A leucine on a strand of the Zn-ribbon protein from Bifidobacterium presented both its side chain and its backbone to the binder, an antibody Fv. Around it lay a helix, a hydrophobic loop and a cysteine-bearing turn. All structures and effects on binding described here were computed predictions, not measurements.

Target sequence: MVMTGNEDVARAEDTEDTEVVCPYCGSRNIADILCGMPAFDAELRRKLDEGKVALGSCAIEFDRPMPSHHCNDCGEEF

Starting design: VH: QVQLVQSGAEVKKPGASVKVSCKAFGYSLLYEEIHWVRQAPGQGLEWVGWIKFLDGDTNYAQKFQGRVTMTRDTSISTAYMELSRLRSDDTAVYYCARYNENTRSFDIWGQGTMVTVSS VL: DIQMTQSPSSVSASVGDRVTIACRASESVEFFVNWYQQRPGKAPQLLIYAFALLPSGVPSRFSGSGSGTDFTLTINSLQPEDFATYYCQQVLSTPFTFGGGTKLEIK

Modelled complex:
Amino acid sequence: MVMTGNEDVARAEDTEDTEVVCPYCGSRNIADILCGMPAFDAELRRKLDEGKVALGSCAIEFDRPMPSHHCNDCGEEF
Amino acid sequence: QVQLVQSGAEVKKPGASVKVSCKAFGYSLLYEEIHWVRQAPGQGLEWVGWIKFLDGDTNYAQKFQGRVTMTRDTSISTAYMELSRLRSDDTAVYYCARYNENTRSFDIWGQGTMVTVSS
Amino acid sequence: DIQMTQSPSSVSASVGDRVTIACRASESVEFFVNWYQQRPGKAPQLLIYAFALLPSGVPSRFSGSGSGTDFTLTINSLQPEDFATYYCQQVLSTPFTFGGGTKLEIK
């Protein structure tokens, strides 16, 4: 017998992954910023074309954290 | 099918201004950056600047500071570039292009607008 | 501003030839180099982004390589439609400067 959701109670809160939401515009269309030297292959191209990642420079300011997300809607980084 | 369609060719005298339009079809420009690039006859490509559609923020190449103004009308998905105090060396084709922030590339281009500045 | 120096300024070649075009940045641009193809009388079109990635629909005879300041576009087995002008561009920082272009002509 295959049960949907297993024996655990599947509530919205229980099955909800923390979804990254743009703090400036509320968008859920968020890319991970990729900095450094990734493999420049077909997988990276696909992720870029799909808007799942965005290319970033790894130039670091010592007194400022590097952003890890790019909002594909408003363009802000966070 | 996404397109950027620009206004028609212009002939201007030195000292005048020109305003070129760039209208999107097939998608909204609301979340886009539109960049402007020009090309003098027989010459290469020169970046002019960008406008961010959402808030109207702009960034201009230093060469054009004080002469270029970029604006947009969100209701008709149209960006504009105005160049004032025209000189003969402003004769060029002016392109608009969508900047893809994920790939950092100009992946959609308008067809270009020829601006001729002559006495 | 970052200058992009492109060479050669023109090249004559035949269908089936292999052509290599170079682009040098005045300082490191990491991997933020694009290549554009411009056919006579047309707008530029994106050919390569992130120095080596081909957009969907670009033939595999085009390839990009390089690192830091030195970048190369290679066209293997030229086709009649490849006779155009090619531009590199850095997109690390504004102004997003272009190379001077390379005109590829049929021999």

Numbering runs sequentially along each chain, not by an antibody scheme, and residues given without a chain belong to the target. That leucine was L55, and at the start heavy-chain N102 and R104 hydrogen-bonded to its backbone while light-chain F31 and F32 lay against it. The second light-chain loop covered F40 and reached the helix at R45. Each variant was made from the running best, initially the starting design, and only improvements were carried forward.

The binder was altered by heavy-chain R104F and light-chain A50I, and its predicted grip loosened greatly. The arginine had bonded to the L55 backbone, which a phenylalanine side chain cannot do, and the small alanine had sat against F40. No reliable pose emerged, so a lost bond and crowding were both possible causes.

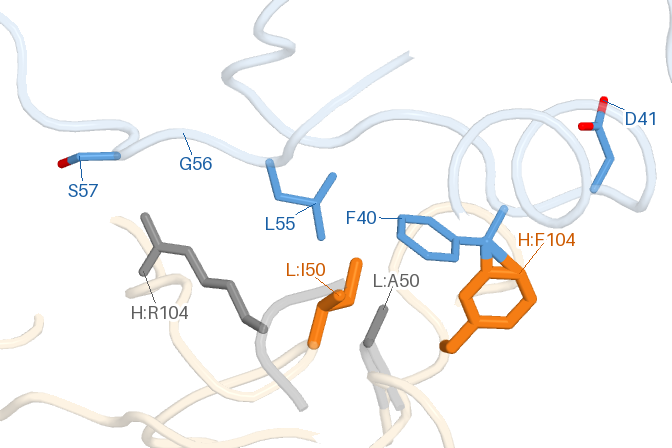
Light-chain A50I and heavy-chain R104F near target F40 and L55, with old side chains gray, new ones orange and target residues blue. Each close-up shows one of several predicted models, with close polar atoms joined by dashes; the text counts only contacts that most of the models share.

When heavy-chain Y31M and light-chain F31E were introduced, predicted binding held steady. Methionine rested on D73 as tyrosine had. Glutamate gave up the phenylalanine's contacts with M37, F40 and L55, and light-chain Y49 traded its bond to D49 for contact with L48. The contacts did not explain why losing this hydrophobic packing cost so little.

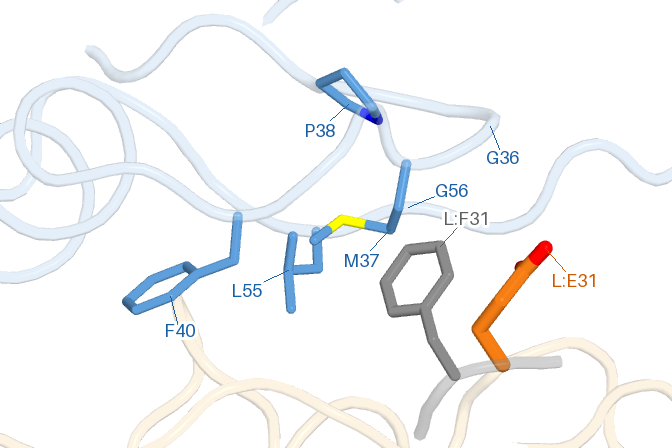
Light-chain F31E near target M37, F40 and L55.

When heavy-chain E101R/N102V and light-chain L53K were modeled, the complex was severely destabilized. The glutamate had leaned on H70, and the leucine on F40, L44 and R45. The asparagine had hydrogen-bonded to N72 and the V53 backbone, links that a valine side chain cannot supply. Without a dependable pose, no single replacement could be blamed.

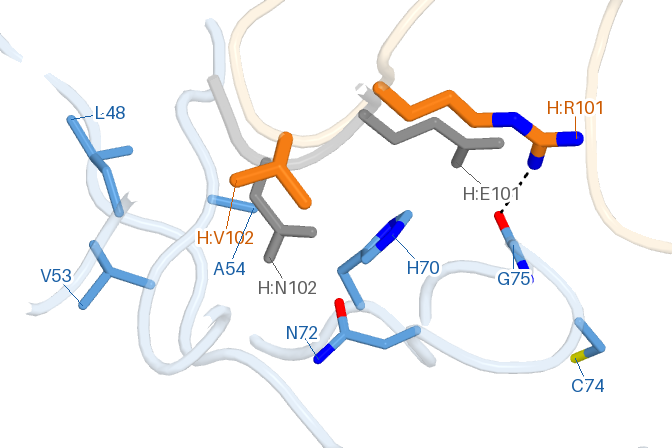
Heavy-chain E101R/N102V near target V53, H70 and N72.

With heavy-chain L54V and light-chain F31L/L54A, computed binding came out about equal to the running best. Each smaller side chain reached less of the target: valine left C74, leucine held only M37, and alanine merely grazed R45 where there had been a backbone hydrogen bond. These contacts appeared dispensable.

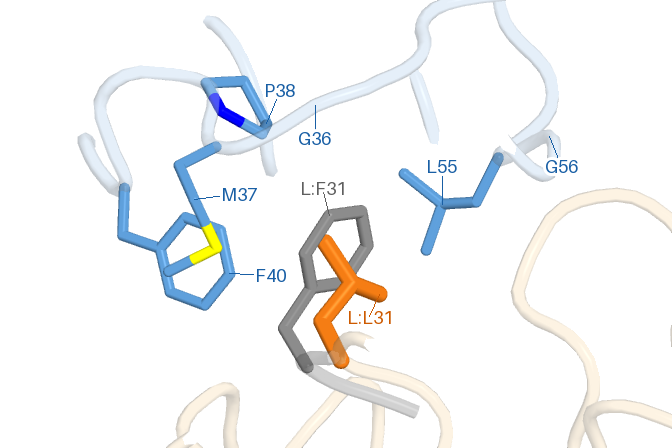
Light-chain F31L beside target M37, F40 and L55.

Heavy-chain E33R/T103K tightened the predicted grip, and this variant became the running best. Threonine had touched L48; the longer lysine kept that contact and formed a salt bridge with D49, apparently suiting a helix face that was both hydrophobic and acidic. Light-chain Y49 lost its bond to D49, while heavy-chain K52 gained one to the C74 backbone. Heavy-chain position 33 made no lasting contact before or after, although its charge reversal may have contributed.

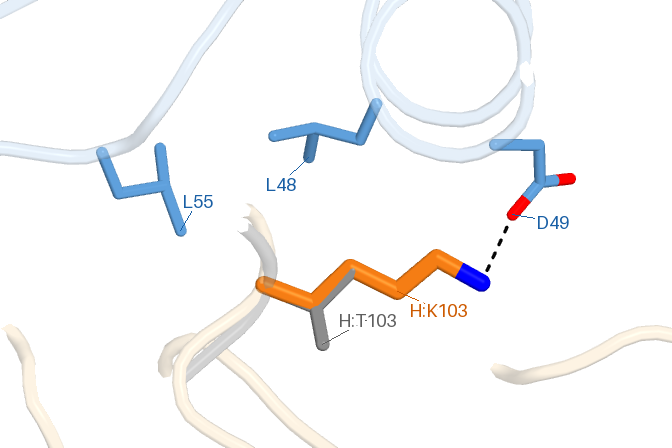
Heavy-chain T103K beside target L48 and D49.

When light-chain P55Q was introduced into the running best, predicted binding did not move. Neither proline nor glutamine engaged the target steadily, and the loop apparently did not need proline's rigidity.

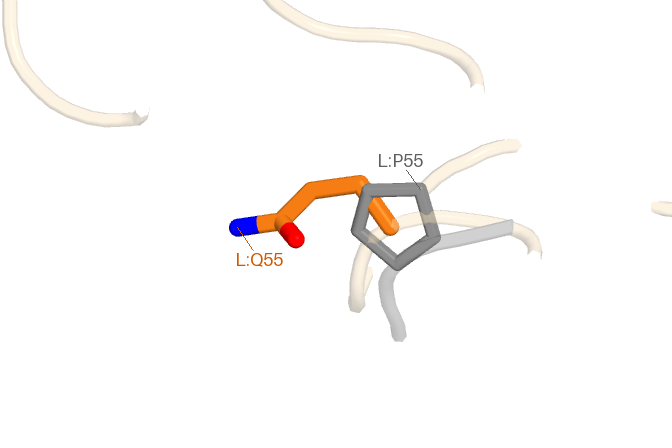
Light-chain P55Q, with no target residue near enough to draw.

When heavy-chain L54Y and light-chain L54N were modeled, the complex was unaffected. Tyrosine settled on C74, where leucine had only brushed D73. The light-chain asparagine preserved the hydrogen bond to R45, plausibly because that bond came from the binder's backbone.

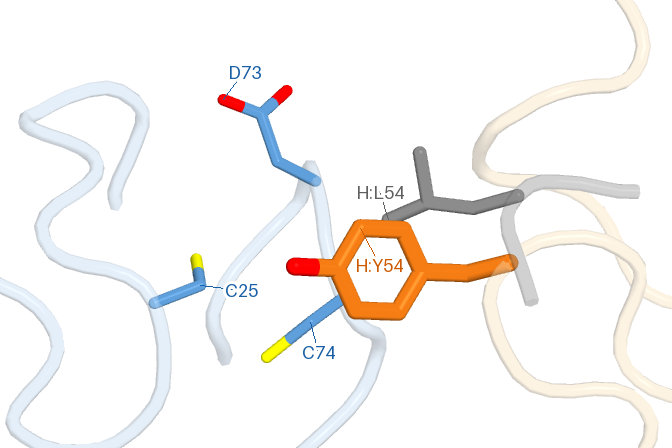
Heavy-chain L54Y near target C25, D73 and C74.

With heavy-chain Y31H/K52R, expected binding roughly matched the running best. Histidine stayed against D73 and added a hydrogen bond to its backbone. Arginine lost the lysine's bond to the C74 backbone and only skimmed C74 and E76, so the gain and loss may have canceled.

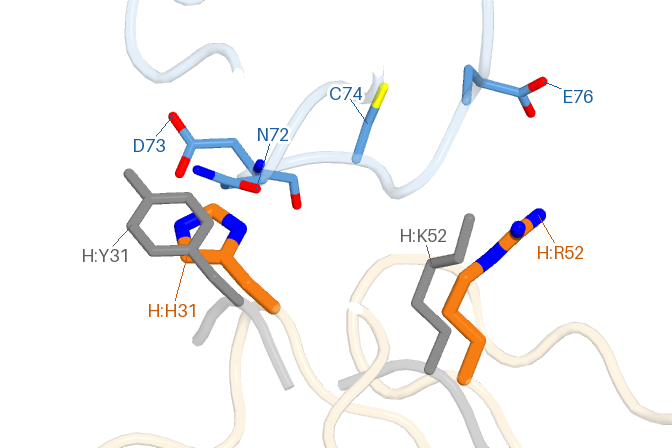
Heavy-chain Y31H/K52R near target D73, C74 and E76.

The binder was altered by heavy-chain K52A and light-chain F51Y/L53H, which sharply loosened its predicted grip. Alanine removed the amine that had bonded to C74. The other replacements made residues lying on F40 more polar, perhaps a poor match for that ring. The binder could not be placed reliably, leaving the cause open.

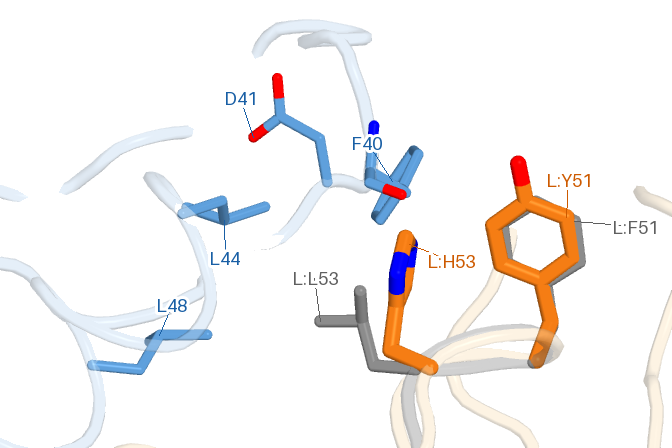
Light-chain F51Y/L53H laid onto the earlier design's pose, near target F40 and L44.

When heavy-chain D55Y/K103T and light-chain S56Y were introduced, computed binding held steady. Returning to threonine removed the salt bridge to D49 and left only glancing contact with L48 and L55. The light-chain tyrosine reached R45 and D49, which serine had not, and may have compensated on the same helix. The heavy-chain tyrosine, like the aspartate before it, found no steady partner.

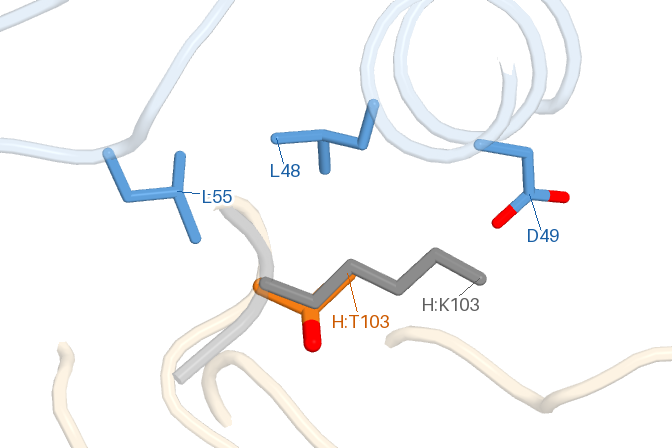
Heavy-chain K103T beside target L48, D49 and L55.

When heavy-chain R104F and light-chain Y49R were modeled, the complex was strongly destabilized and had no trustworthy pose. The side chain bonding to the L55 backbone was again removed. The framework tyrosine had lightly touched R45, L48 and D49, and an arginine there might also have been repelled by R45.

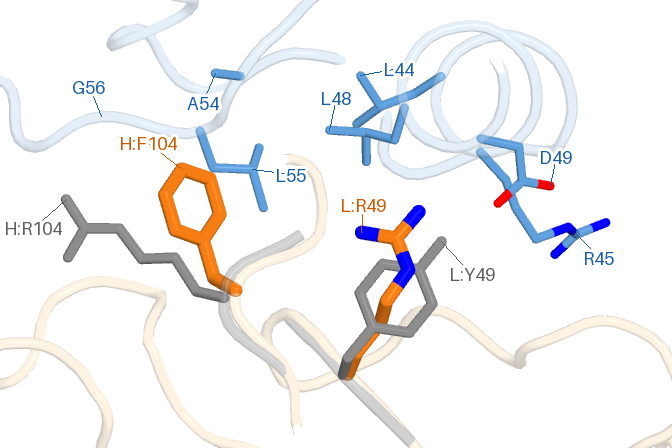
Heavy-chain R104F and light-chain Y49R laid onto the earlier design's pose, near target R45, D49 and L55.

With heavy-chain D55Y and light-chain F32L/S56Y, predicted binding came out stronger, and all three replacements entered the running best. Leucine retained L55 but released G56 and S57. The light-chain tyrosine lay on R45, while the heavy-chain one grazed C25 and C74. Nearby, heavy-chain R104 gained packing against L55 and light-chain E30 bonded to the C58 backbone, suggesting that the smaller leucine let its neighbors settle closer. The tyrosines, this time accompanied by heavy-chain K103, could also have helped.

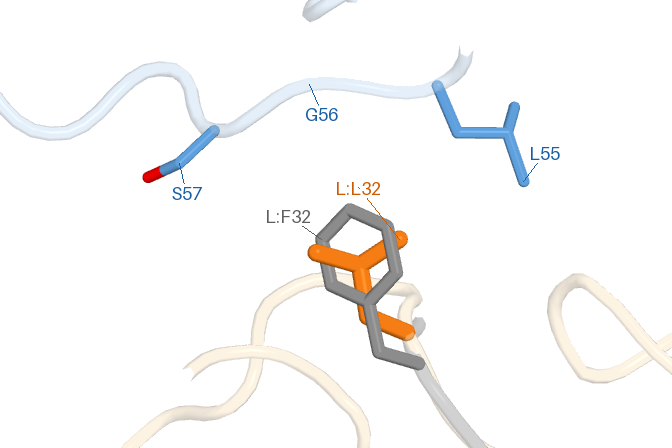
Light-chain F32L beside target L55, G56 and S57.

Heavy-chain R104V and light-chain F31Y greatly loosened the modeled grip. Valine still touched L55 but could not hydrogen-bond to its backbone. Tyrosine kept the phenylalanine's contacts and added a bond to the G56 backbone, while light-chain E30 lost contacts with C58 and A59. Given the heavy-chain R104F variants, losing the arginine seemed the likelier cause, although it was never replaced alone.

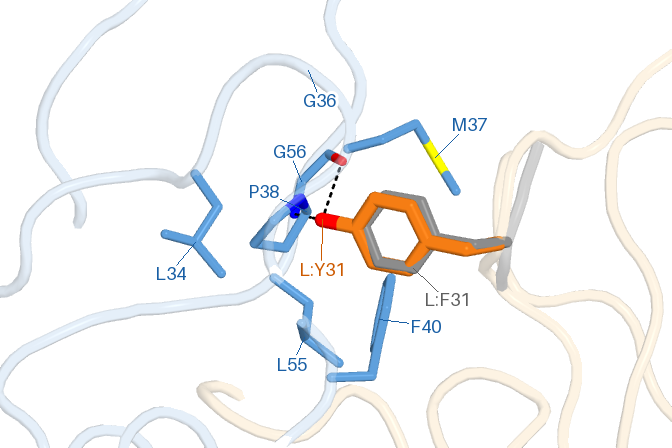
Light-chain F31Y near target M37, F40, L55 and G56.

When heavy-chain N102R and light-chain F31I/F51D were introduced, predicted binding declined. Arginine maintained the backbone pairing with L55 but bonded to the L48 and D49 backbones in place of V53 and N72, and heavy-chain E101 came off H70. Both light-chain replacements kept F40 and lost M37. The arginine may have been too long for the asparagine's niche, though the thinner cover on M37 could also have mattered.

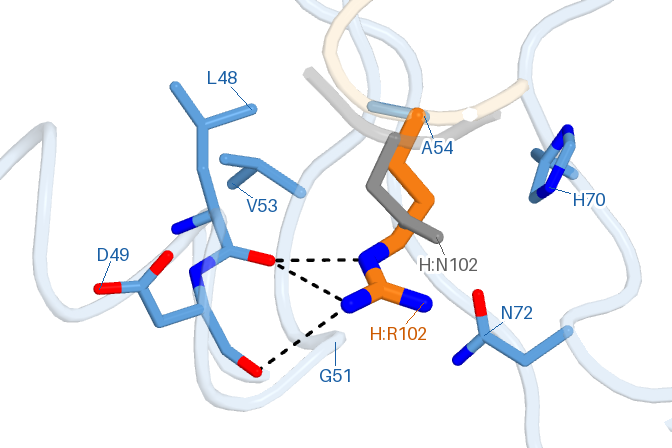
Heavy-chain N102R among target L48, D49, V53 and N72.

When heavy-chain N102I and light-chain Y49D were modeled, the complex was badly destabilized. Isoleucine, branched near the backbone like valine, lacked the amide that had bonded to V53 and N72. Aspartate put a negative charge where tyrosine had skirted acidic D49. Either could have hurt, and no reliable pose was available to separate them.

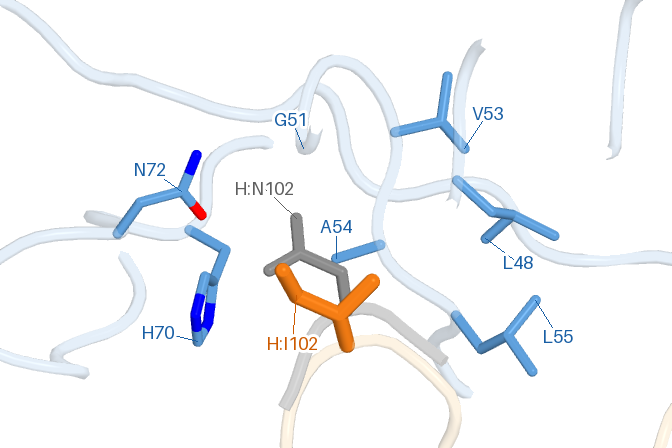
Heavy-chain N102I among target V53, A54, L55 and N72.

With light-chain L32G/A50G, computed binding came out far weaker than for the running best. The leucine's contact with L55 vanished, and the alanine's contact with F40 faded to a touch. Heavy-chain R104 also lost its bond to the L55 backbone, and light-chain F31 left F40. The glycines probably hollowed out the interface or made its loops too flexible.

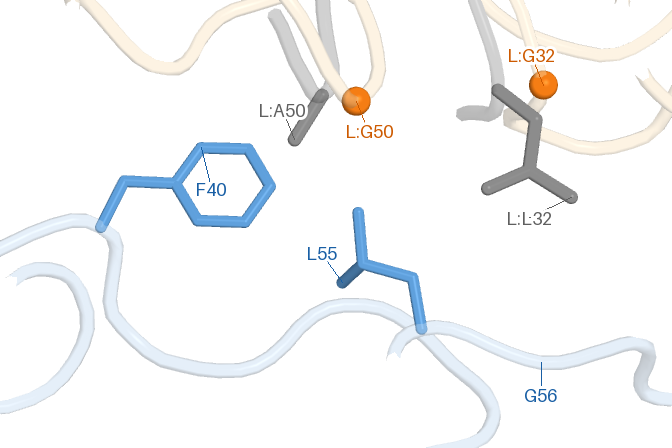
Light-chain L32G/A50G near target F40, L55 and G56.

The binder was altered by heavy-chain N102L and light-chain P55Q, and its predicted grip loosened. Leucine kept the backbone pairing with L55 and fitted against G51, A54 and H70, but forfeited the hydrogen bonds to V53 and N72. The glutamine made no steady contact and had earlier been neutral alone, which pointed to the missing amide as the cause.

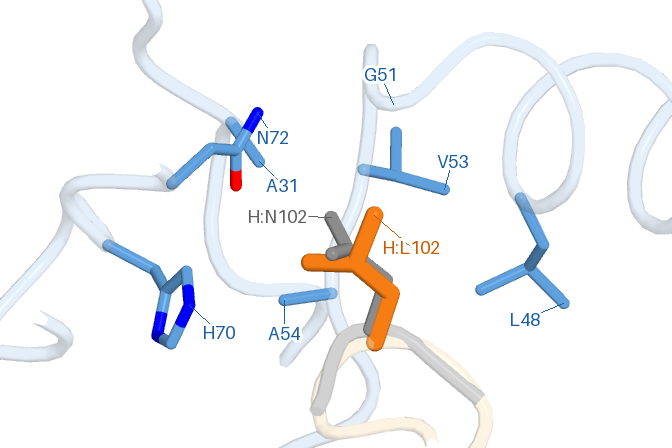
Heavy-chain N102L among target V53, A54, H70 and N72.

When light-chain L53D was introduced, predicted binding improved, and the replacement was kept. Leucine had lain on F40 and L44; aspartate stayed against F40 and formed a salt bridge with R45. Heavy-chain R104 gained a salt bridge with E77, and heavy-chain L54 and Y55 closed onto D73 and C25, respectively. These gains apparently outweighed the departure of light-chain F31 and F51 from F40 and of light-chain L32 from target L55.

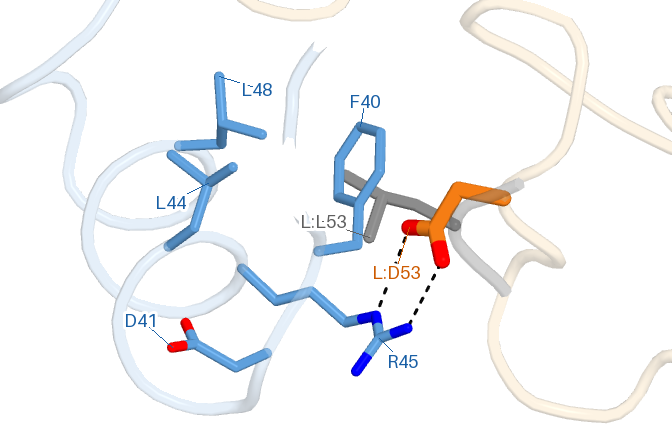
Light-chain L53D beside target F40, L44 and R45.

That variant was the best overall, with a confidently modeled interface and predicted binding far better than the start. It carried heavy-chain E33R/D55Y/T103K and light-chain F32L/L53D/S56Y.

Final design: VH: QVQLVQSGAEVKKPGASVKVSCKAFGYSLLYERIHWVRQAPGQGLEWVGWIKFLYGDTNYAQKFQGRVTMTRDTSISTAYMELSRLRSDDTAVYYCARYNENKRSFDIWGQGTMVTVSS VL: DIQMTQSPSSVSASVGDRVTIACRASESVEFLVNWYQQRPGKAPQLLIYAFADLPYGVPSRFSGSGSGTDFTLTINSLQPEDFATYYCQQVLSTPFTFGGGTKLEIK

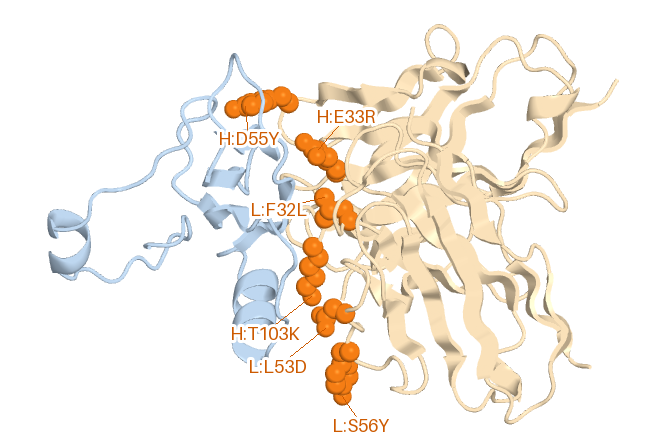
The whole final complex, with the target pale blue, the binder pale orange and side chains that differ from the start as orange spheres.

The predictions favored, above all, polar side chains that satisfied the target's backbone around V53 and L55. That meant asparagine at heavy-chain 102, bridging V53 and N72, and arginine at heavy-chain 104, bonding to L55. Every variant that replaced either fared worse, though each also carried other changes. On the helix they favored complementary charges: aspartate at light-chain 53 opposite R45, the only gain traced to a single replacement, and, less certainly, lysine at heavy-chain 103 opposite D49.

Modest hydrophobic side chains at light-chain 32 and 50, leucine and alanine, suited the surface around L55 and F40, whereas paired glycines did not. Charged residues at light-chain 49 appeared only in much weaker predicted binders and remained suspect. Positions 31 and 54 of both chains and light-chain 55 each accepted some replacements without predicted cost, and offered the most room for variation.